The target is a B box-type domain-containing protein from Candidatus Micrarchaeota, or possibly one domain of it. Its site is largely helical and rich in lysine and arginine, with a tryptophan and a methionine offering nonpolar surface.

Target sequence: MTTFCERCKREIYRYEVCDYCGRKICNNCMKSSQRATKTKRLVICKDCWSDMEKRKAYKSGRAFNEPVETHIM

Starting minibinder, 89 residues: SLRMYIEDQKDALLILVDNVVPGVPDPEADALKAEIKNAKTPEELIRIIKKLIAWLDRFIKKNPGKRKKGESGKKNLKLLLAEVKRAAS

A model of the two together, with the target as the first chain:
Amino acid sequence: MTTFCERCKREIYRYEVCDYCGRKICNNCMKSSQRATKTKRLVICKDCWSDMEKRKAYKSGRAFNEPVETHIM
Amino acid sequence: SLRMYIEDQKDALLILVDNVVPGVPDPEADALKAEIKNAKTPEELIRIIKKLIAWLDRFIKKNPGKRKKGESGKKNLKLLLAEVKRAAS
Repeated sequence: MTTFCERCKREIYRYEVCDYCGRKICNNCMKSSQRATKTKRLVICKDCWSDMEKRKAYKSGRAFNEPVETHIM
Repeated sequence: SLRMYIEDQKDALLILVDNVVPGVPDPEADALKAEIKNAKTPEELIRIIKKLIAWLDRFIKKNPGKRKKGESGKKNLKLLLAEVKRAAS
């Protein structure tokens, strides 16, 4: 089955999943990865690196999820 | 350290520009990337971020197909501007 990088759209064999946007990305579109715990690895893509809040979360070893939509009243 | 903080912001700024311009030659973007690479102080970063916001306004008008990426980049720049101003005070 053919997989495409969701950032650059190139056909890829191997991919990472960005923990800050959920997209499948190629190695070239990955900005950084780190081991957050013995069993947890965090990956951030180049698009998410340009987002200050996602970058801050990544540098703090936290996964960053988009806020869940909240109903007003 | 302050130097590491500044280099981190420069790295983020260079990637922000590269996220927006792919496939569109833009000599003004190239000049701004050179200014980013040469920046050494929070005050220089503040000046450059303001230039980037103004440049993105012009870039989006010239490249309507890039509006979504350009507006996202501008939002990120405004947040970063406020952050660097806090760090400089």

On binder helix 1, D8 forms a salt bridge with target K59, Q9 and A12 meet target R55, and D11, I15, L16 and N19 cover target R7, K31, K46, W49 and S50. On helix 4, N76 meets target S50 and E83 reaches target M52 and K56. All structures and effects on binding here are computed predictions, not measurements. Each mutant is made from and compared with the incumbent, the best design so far.

## Mutant 1: G65Q

G65Q leaves predicted affinity about the same. Neither glycine nor glutamine keeps a lasting contact with the target from this loop, and the starting design remains the incumbent.

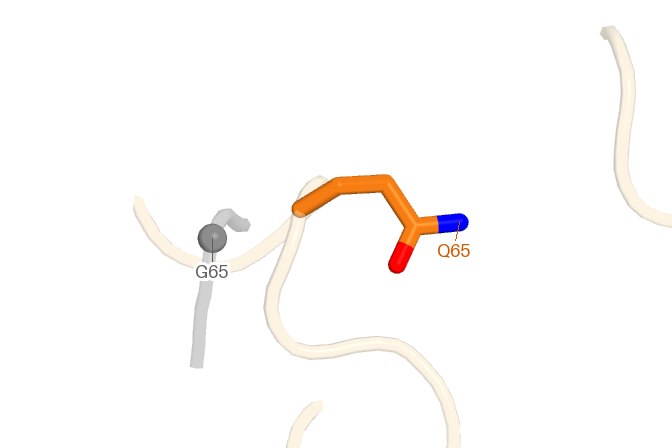
G65Q, old side chain gray and new orange, with no target residue (blue in other close-ups) near enough to draw. Dashes in these pictures mark polar contacts in a single prediction; the text follows the consensus of the predictions, so the two can differ.

## Mutant 2: L16Y

L16Y is computed to be strongly unfavorable. Leucine rests against target S50, whereas the tyrosine mutant cannot be placed reliably on the target. There may be too little room for an aromatic ring.

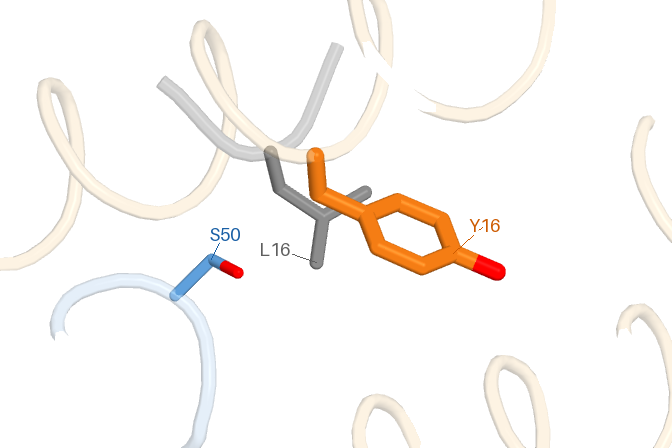
L16Y beside target S50.

## Mutant 3: E83M

With E83M, predicted affinity is much lower. Glutamate lies against target M52 and pairs with target K56; with methionine, the binding mode is uncertain. Methionine could supply packing but no charge, suggesting that the salt bridge matters.

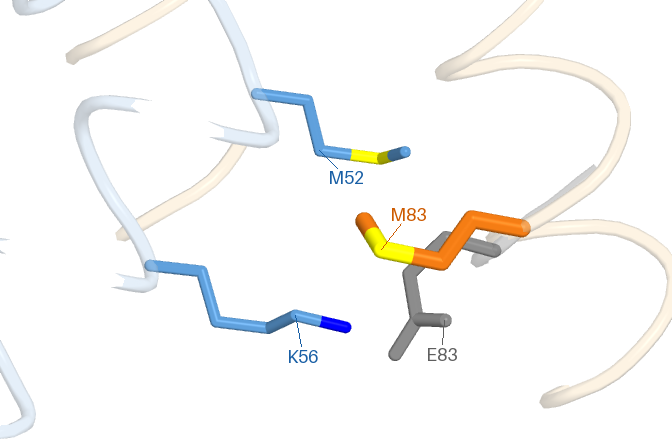
E83M with target M52 and K56.

## Mutant 4: L16D

Predicted affinity is lower for L16D. Aspartate trades packing against target S50 for a hydrogen bond to it. Elsewhere, D11 loses its bond to target W49, A12 its contact with target R55, and N19 its bond to the target K46 backbone. Leucine's nonpolar bulk may help seat the whole helix.

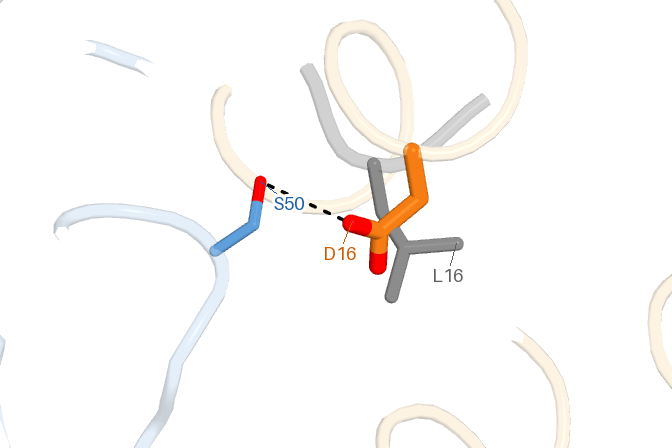
L16D beside target S50.

## Mutant 5: Q9T+D11G+N19D

Q9T+D11G+N19D is computed to be highly unfavorable. The original residues make a polar network: Q9 to target R55, D11 to target K31 and W49, and N19 to target R7, S50 and the K46 backbone. No dependable complex emerges without them, and their separate shares are unknown.

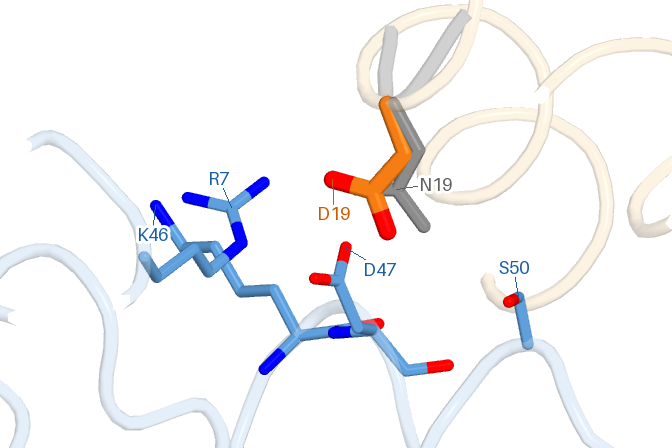
N19D, overlaid on the incumbent's pose, with target R7, K46, D47 and S50.

## Mutant 6: I15Y+N19H+L79E

For I15Y+N19H+L79E, predicted affinity is far lower. Rings replace both I15, which nestles against target K31, K46 and W49, and the hydrogen-bonding N19, while a charge arrives where L79 grazes target M52. Any of these could explain why the mutant has no clear placement.

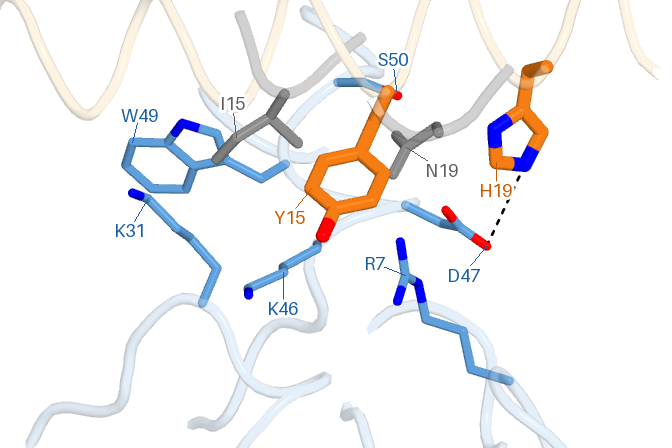
I15Y+N19H among target R7, K31, K46, D47, W49 and S50.

## Mutant 7: P22D

P22D is computed to be favorable and becomes the incumbent. Neither residue holds a target contact from this loop, so the effect appears indirect, perhaps through loop flexibility or attraction to the basic site. D8 gains packing against target K59, L80 meets target M52, and N76 moves its hydrogen bond from the backbone of target S50 to that of M52.

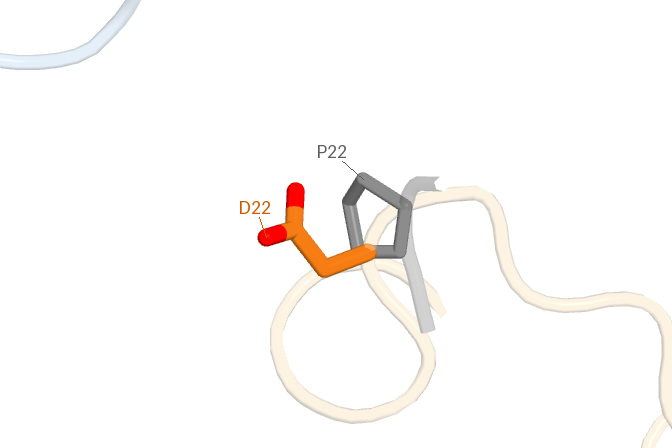
P22D, with no target residue close enough to show.

## Mutant 8: L79Y

L79Y makes predicted affinity much lower. The incumbent's leucine sits against target M52, while the mutant finds no trustworthy arrangement. A large, flat ring may fit poorly where a branched aliphatic side chain fits.

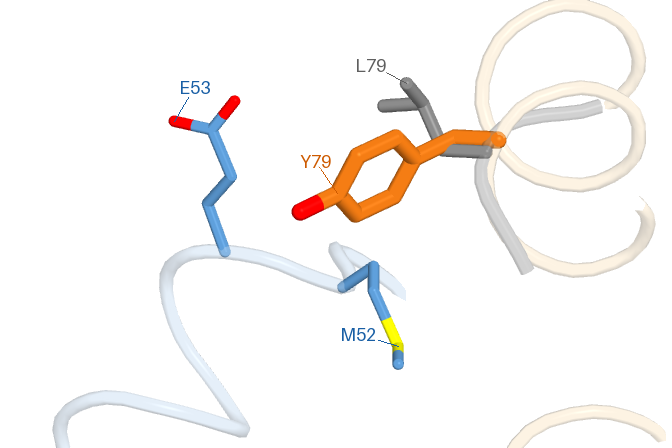
L79Y near target M52 and E53.

## Mutant 9: I15M+P42L+K61A

Predicted affinity is higher with I15M+P42L+K61A, and all three replacements carry forward. Like isoleucine, the more flexible M15 lies against target K31, K46 and W49. Positions 42 and 61, on helix 3, have no persistent target contact before or after. The E83 salt bridge with target K56, seen in the starting design, is regained, but no single replacement can be credited.

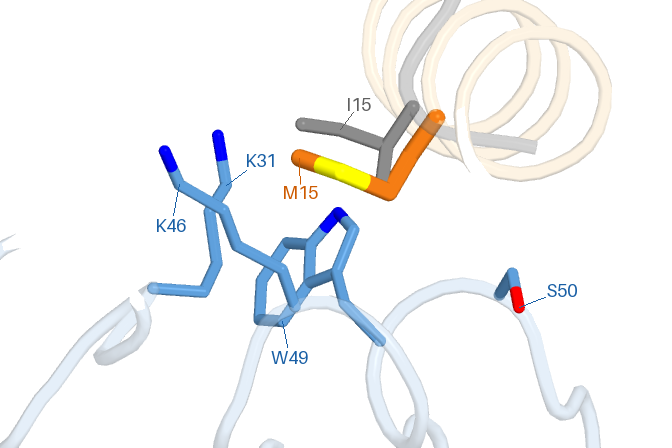
I15M with target K31, K46, W49 and S50.

## Mutant 10: L79F

The replacement L79F is computed to be very unfavorable. Both side chains touch target M52, so the contacts do not explain the drop. Taken with L79Y, it suggests trouble with the ring itself more than with tyrosine's hydroxyl.

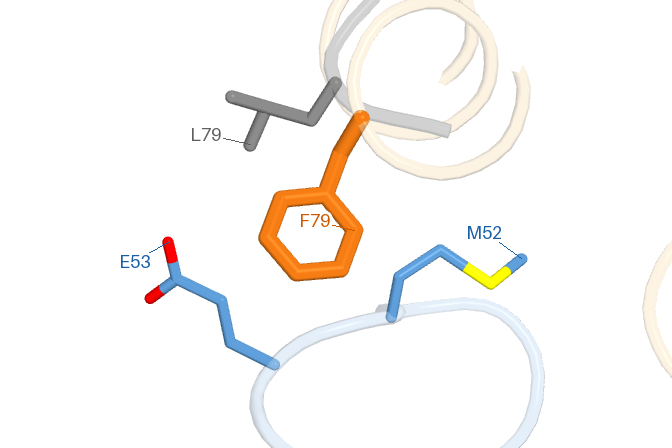
L79F near target M52 and E53.

## Mutant 11: D8Q+A12Y+L80F

D8Q+A12Y+L80F has far lower predicted affinity. Y12 extends alanine's contact with target R55 to W49, S50 and M52 and bonds to the S50 backbone, while F80 still meets target M52. However, neutral Q8 gives up the salt bridge with target K59, and Q9 and D11 lose hydrogen bonds to target R55 and W49. These polar losses may outweigh the added packing.

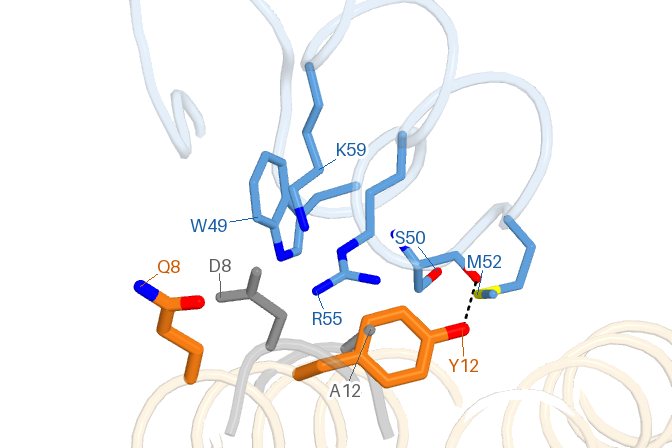
D8Q+A12Y with target W49, S50, M52, R55 and K59.

## Mutant 12: D8F+A12Y+M15D

Together, D8F+A12Y+M15D are computed to be strongly unfavorable. Y12 again packs broadly, and F8 touches target W49 and K59 but cannot form a salt bridge. D15 pairs with target K31, while D11 loses its bonds to target K31 and W49. The neighboring acids may compete for one lysine, though no replacement is isolated.

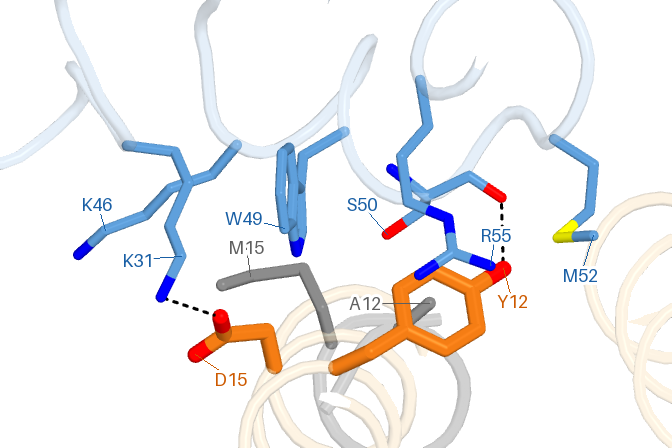
A12Y+M15D with target K31, K46, W49, S50, M52 and R55.

## Mutant 13: L79Y

On the current incumbent, L79Y again gives much lower predicted affinity. This time tyrosine keeps leucine's contact with target M52 and also reaches target E53. The extra contact does not account for the result, which fits a poor tolerance for rings here.

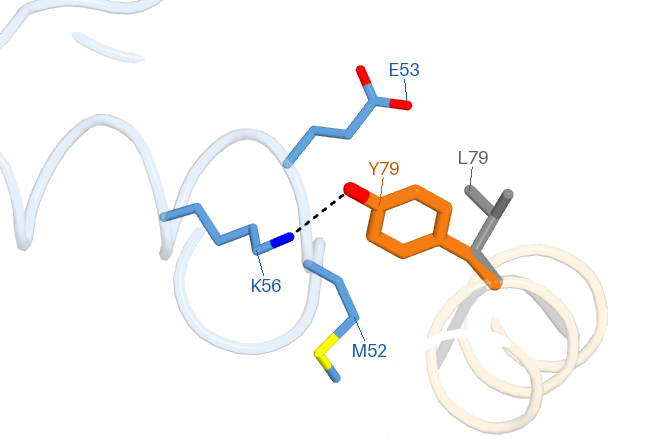
L79Y near target M52, E53 and K56.

## Mutant 14: A12F

With A12F, predicted affinity is higher, and this mutant takes over as incumbent. Alanine reaches only target R55, whereas phenylalanine also covers target W49, S50 and M52, plausibly filling a partly nonpolar hollow. D8 gains a salt bridge and a backbone hydrogen bond to target R55, although Q9 loses its bond there and E83 leaves target M52. In hindsight, the A12Y mutants may suffer from their other replacements or from the hydroxyl.

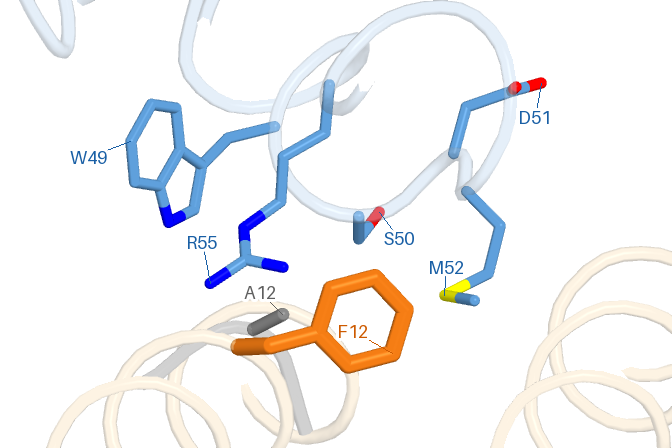
A12F among target W49, S50, D51, M52 and R55.

## Mutant 15: Q9A+D11N+E83N

Q9A+D11N+E83N is computed to be very unfavorable. Q9 now only brushes target R55, but D11 and E83 form salt bridges with target K31 and K56. Neutralizing both acids is a likely, unproven reason that no reliable complex is modelled.

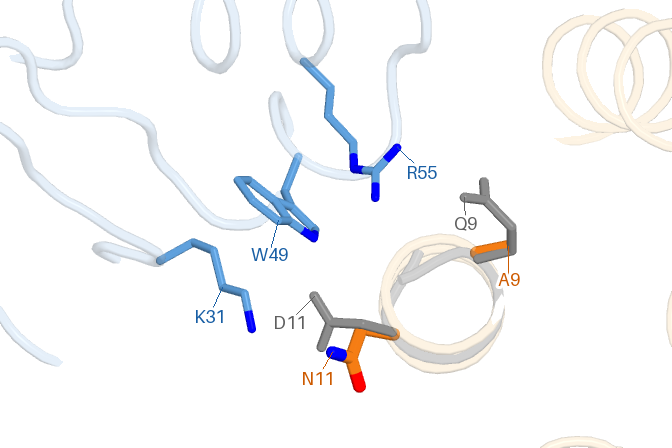
Q9A+D11N, overlaid on the incumbent's pose, with target K31, W49 and R55.

## Mutant 16: D8N+F12H+L79M

Predicted affinity is sharply lower for D8N+F12H+L79M. The mutant removes the charge facing target R55 and K59, makes the ring at position 12 smaller and more polar, and alters a side chain against target M52. Its placement is uncertain, and the causes cannot be separated.

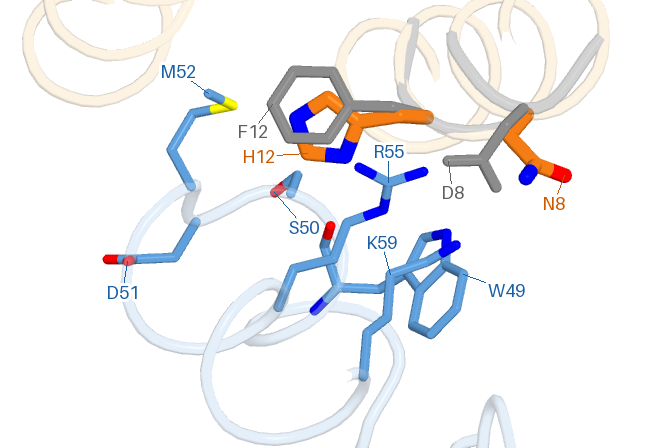
D8N+F12H, overlaid on the incumbent's pose, with target W49, S50, D51, M52, R55 and K59.

## Mutant 17: N19Q

N19Q is computed to be highly unfavorable. Glutamine keeps the hydrogen bond to target S50 and touches target D47, but loses asparagine's bonds to target R7 and the K46 backbone. D8, D11 and E83 also shed polar interactions. One extra methylene seems enough to put the amide out of register.

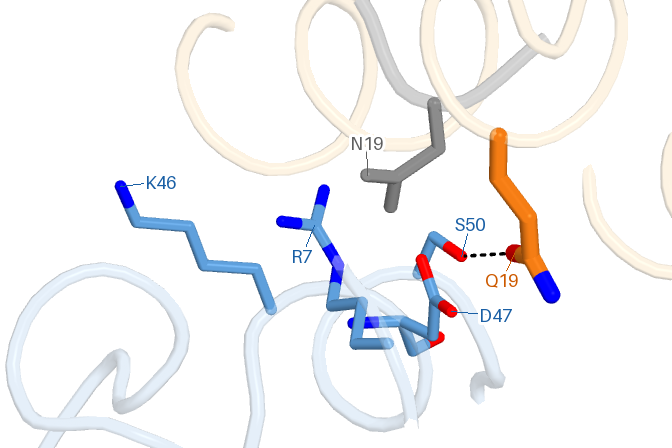
N19Q with target R7, K46, D47 and S50.

## Mutant 18: F12L+L79K+L80F

F12L+L79K+L80F leaves predicted affinity far lower. All three original residues touch target M52, and the mutant has no well-defined binding mode. Reshaping this nonpolar cluster while adding a positive charge near a basic site may disrupt it.

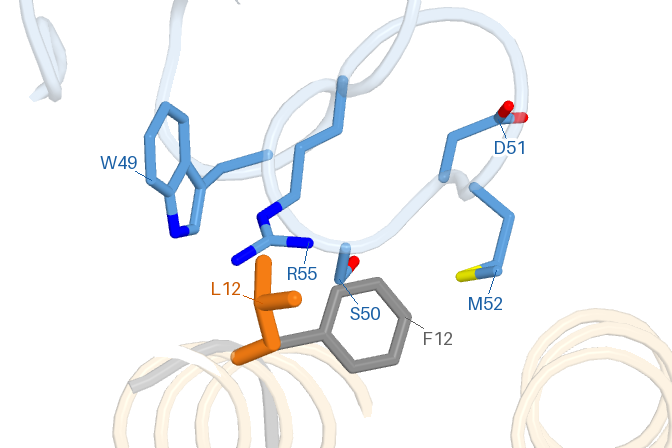
F12L, overlaid on the incumbent's pose, with target W49, S50, D51, M52 and R55.

## Mutant 19: N76Y

N76Y is computed to be strongly unfavorable. Asparagine lies against target D51 and bonds to the target M52 backbone; with tyrosine, the binder cannot be positioned with confidence. The ring is probably too large for that close approach.

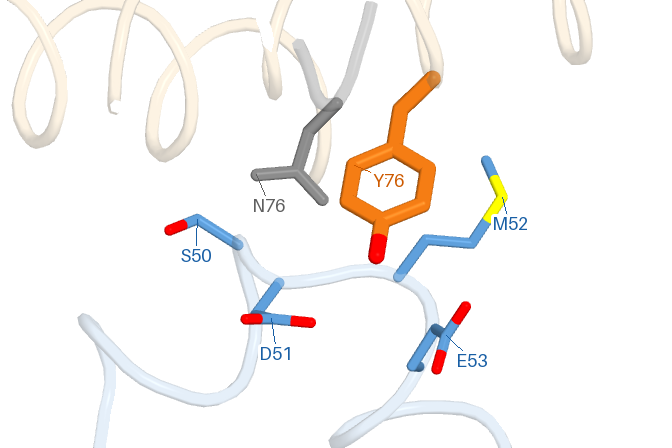
N76Y near target S50, D51, M52 and E53.

## The resulting design

The best design is mutant 14, which carries A12F+I15M+P22D+P42L+K61A and has far higher predicted affinity than the start, with a confidently modelled interface.

Final sequence: SLRMYIEDQKDFLLMLVDNVVDGVPDPEADALKAEIKNAKTLEELIRIIKKLIAWLDRFIAKNPGKRKKGESGKKNLKLLLAEVKRAAS

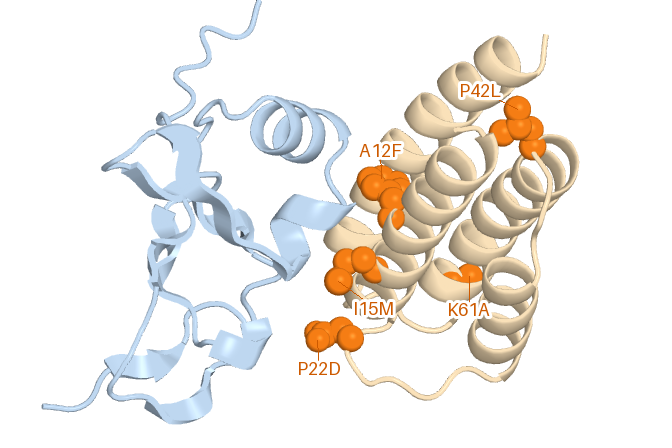
The final complex, target pale blue and binder pale orange, with side chains that differ from the start as orange spheres.

## What this target wants

The predictions favor a nonpolar center: phenylalanine at binder position 12 against target W49, S50, M52 and R55, methionine or isoleucine at 15 against target K31, K46 and W49, leucine at 16 on target S50, and leucines at 79 and 80 on target M52.

Around it they favor acids, with D8 facing target R55 and K59, D11 facing target K31, and E83 facing target K56, though only E83 is tested alone. The short amides N19 and N76 supply hydrogen bonds, including to the target backbone, and aspartate at loop position 22 appears to help indirectly.

They disfavor aromatic rings at 79, tyrosine at 16 or 76, aspartate at 16, a longer amide at 19, and removal of the interface acids. Added bulk is predicted to pay off at position 12, where it can reach new surface while most of the polar network stays intact.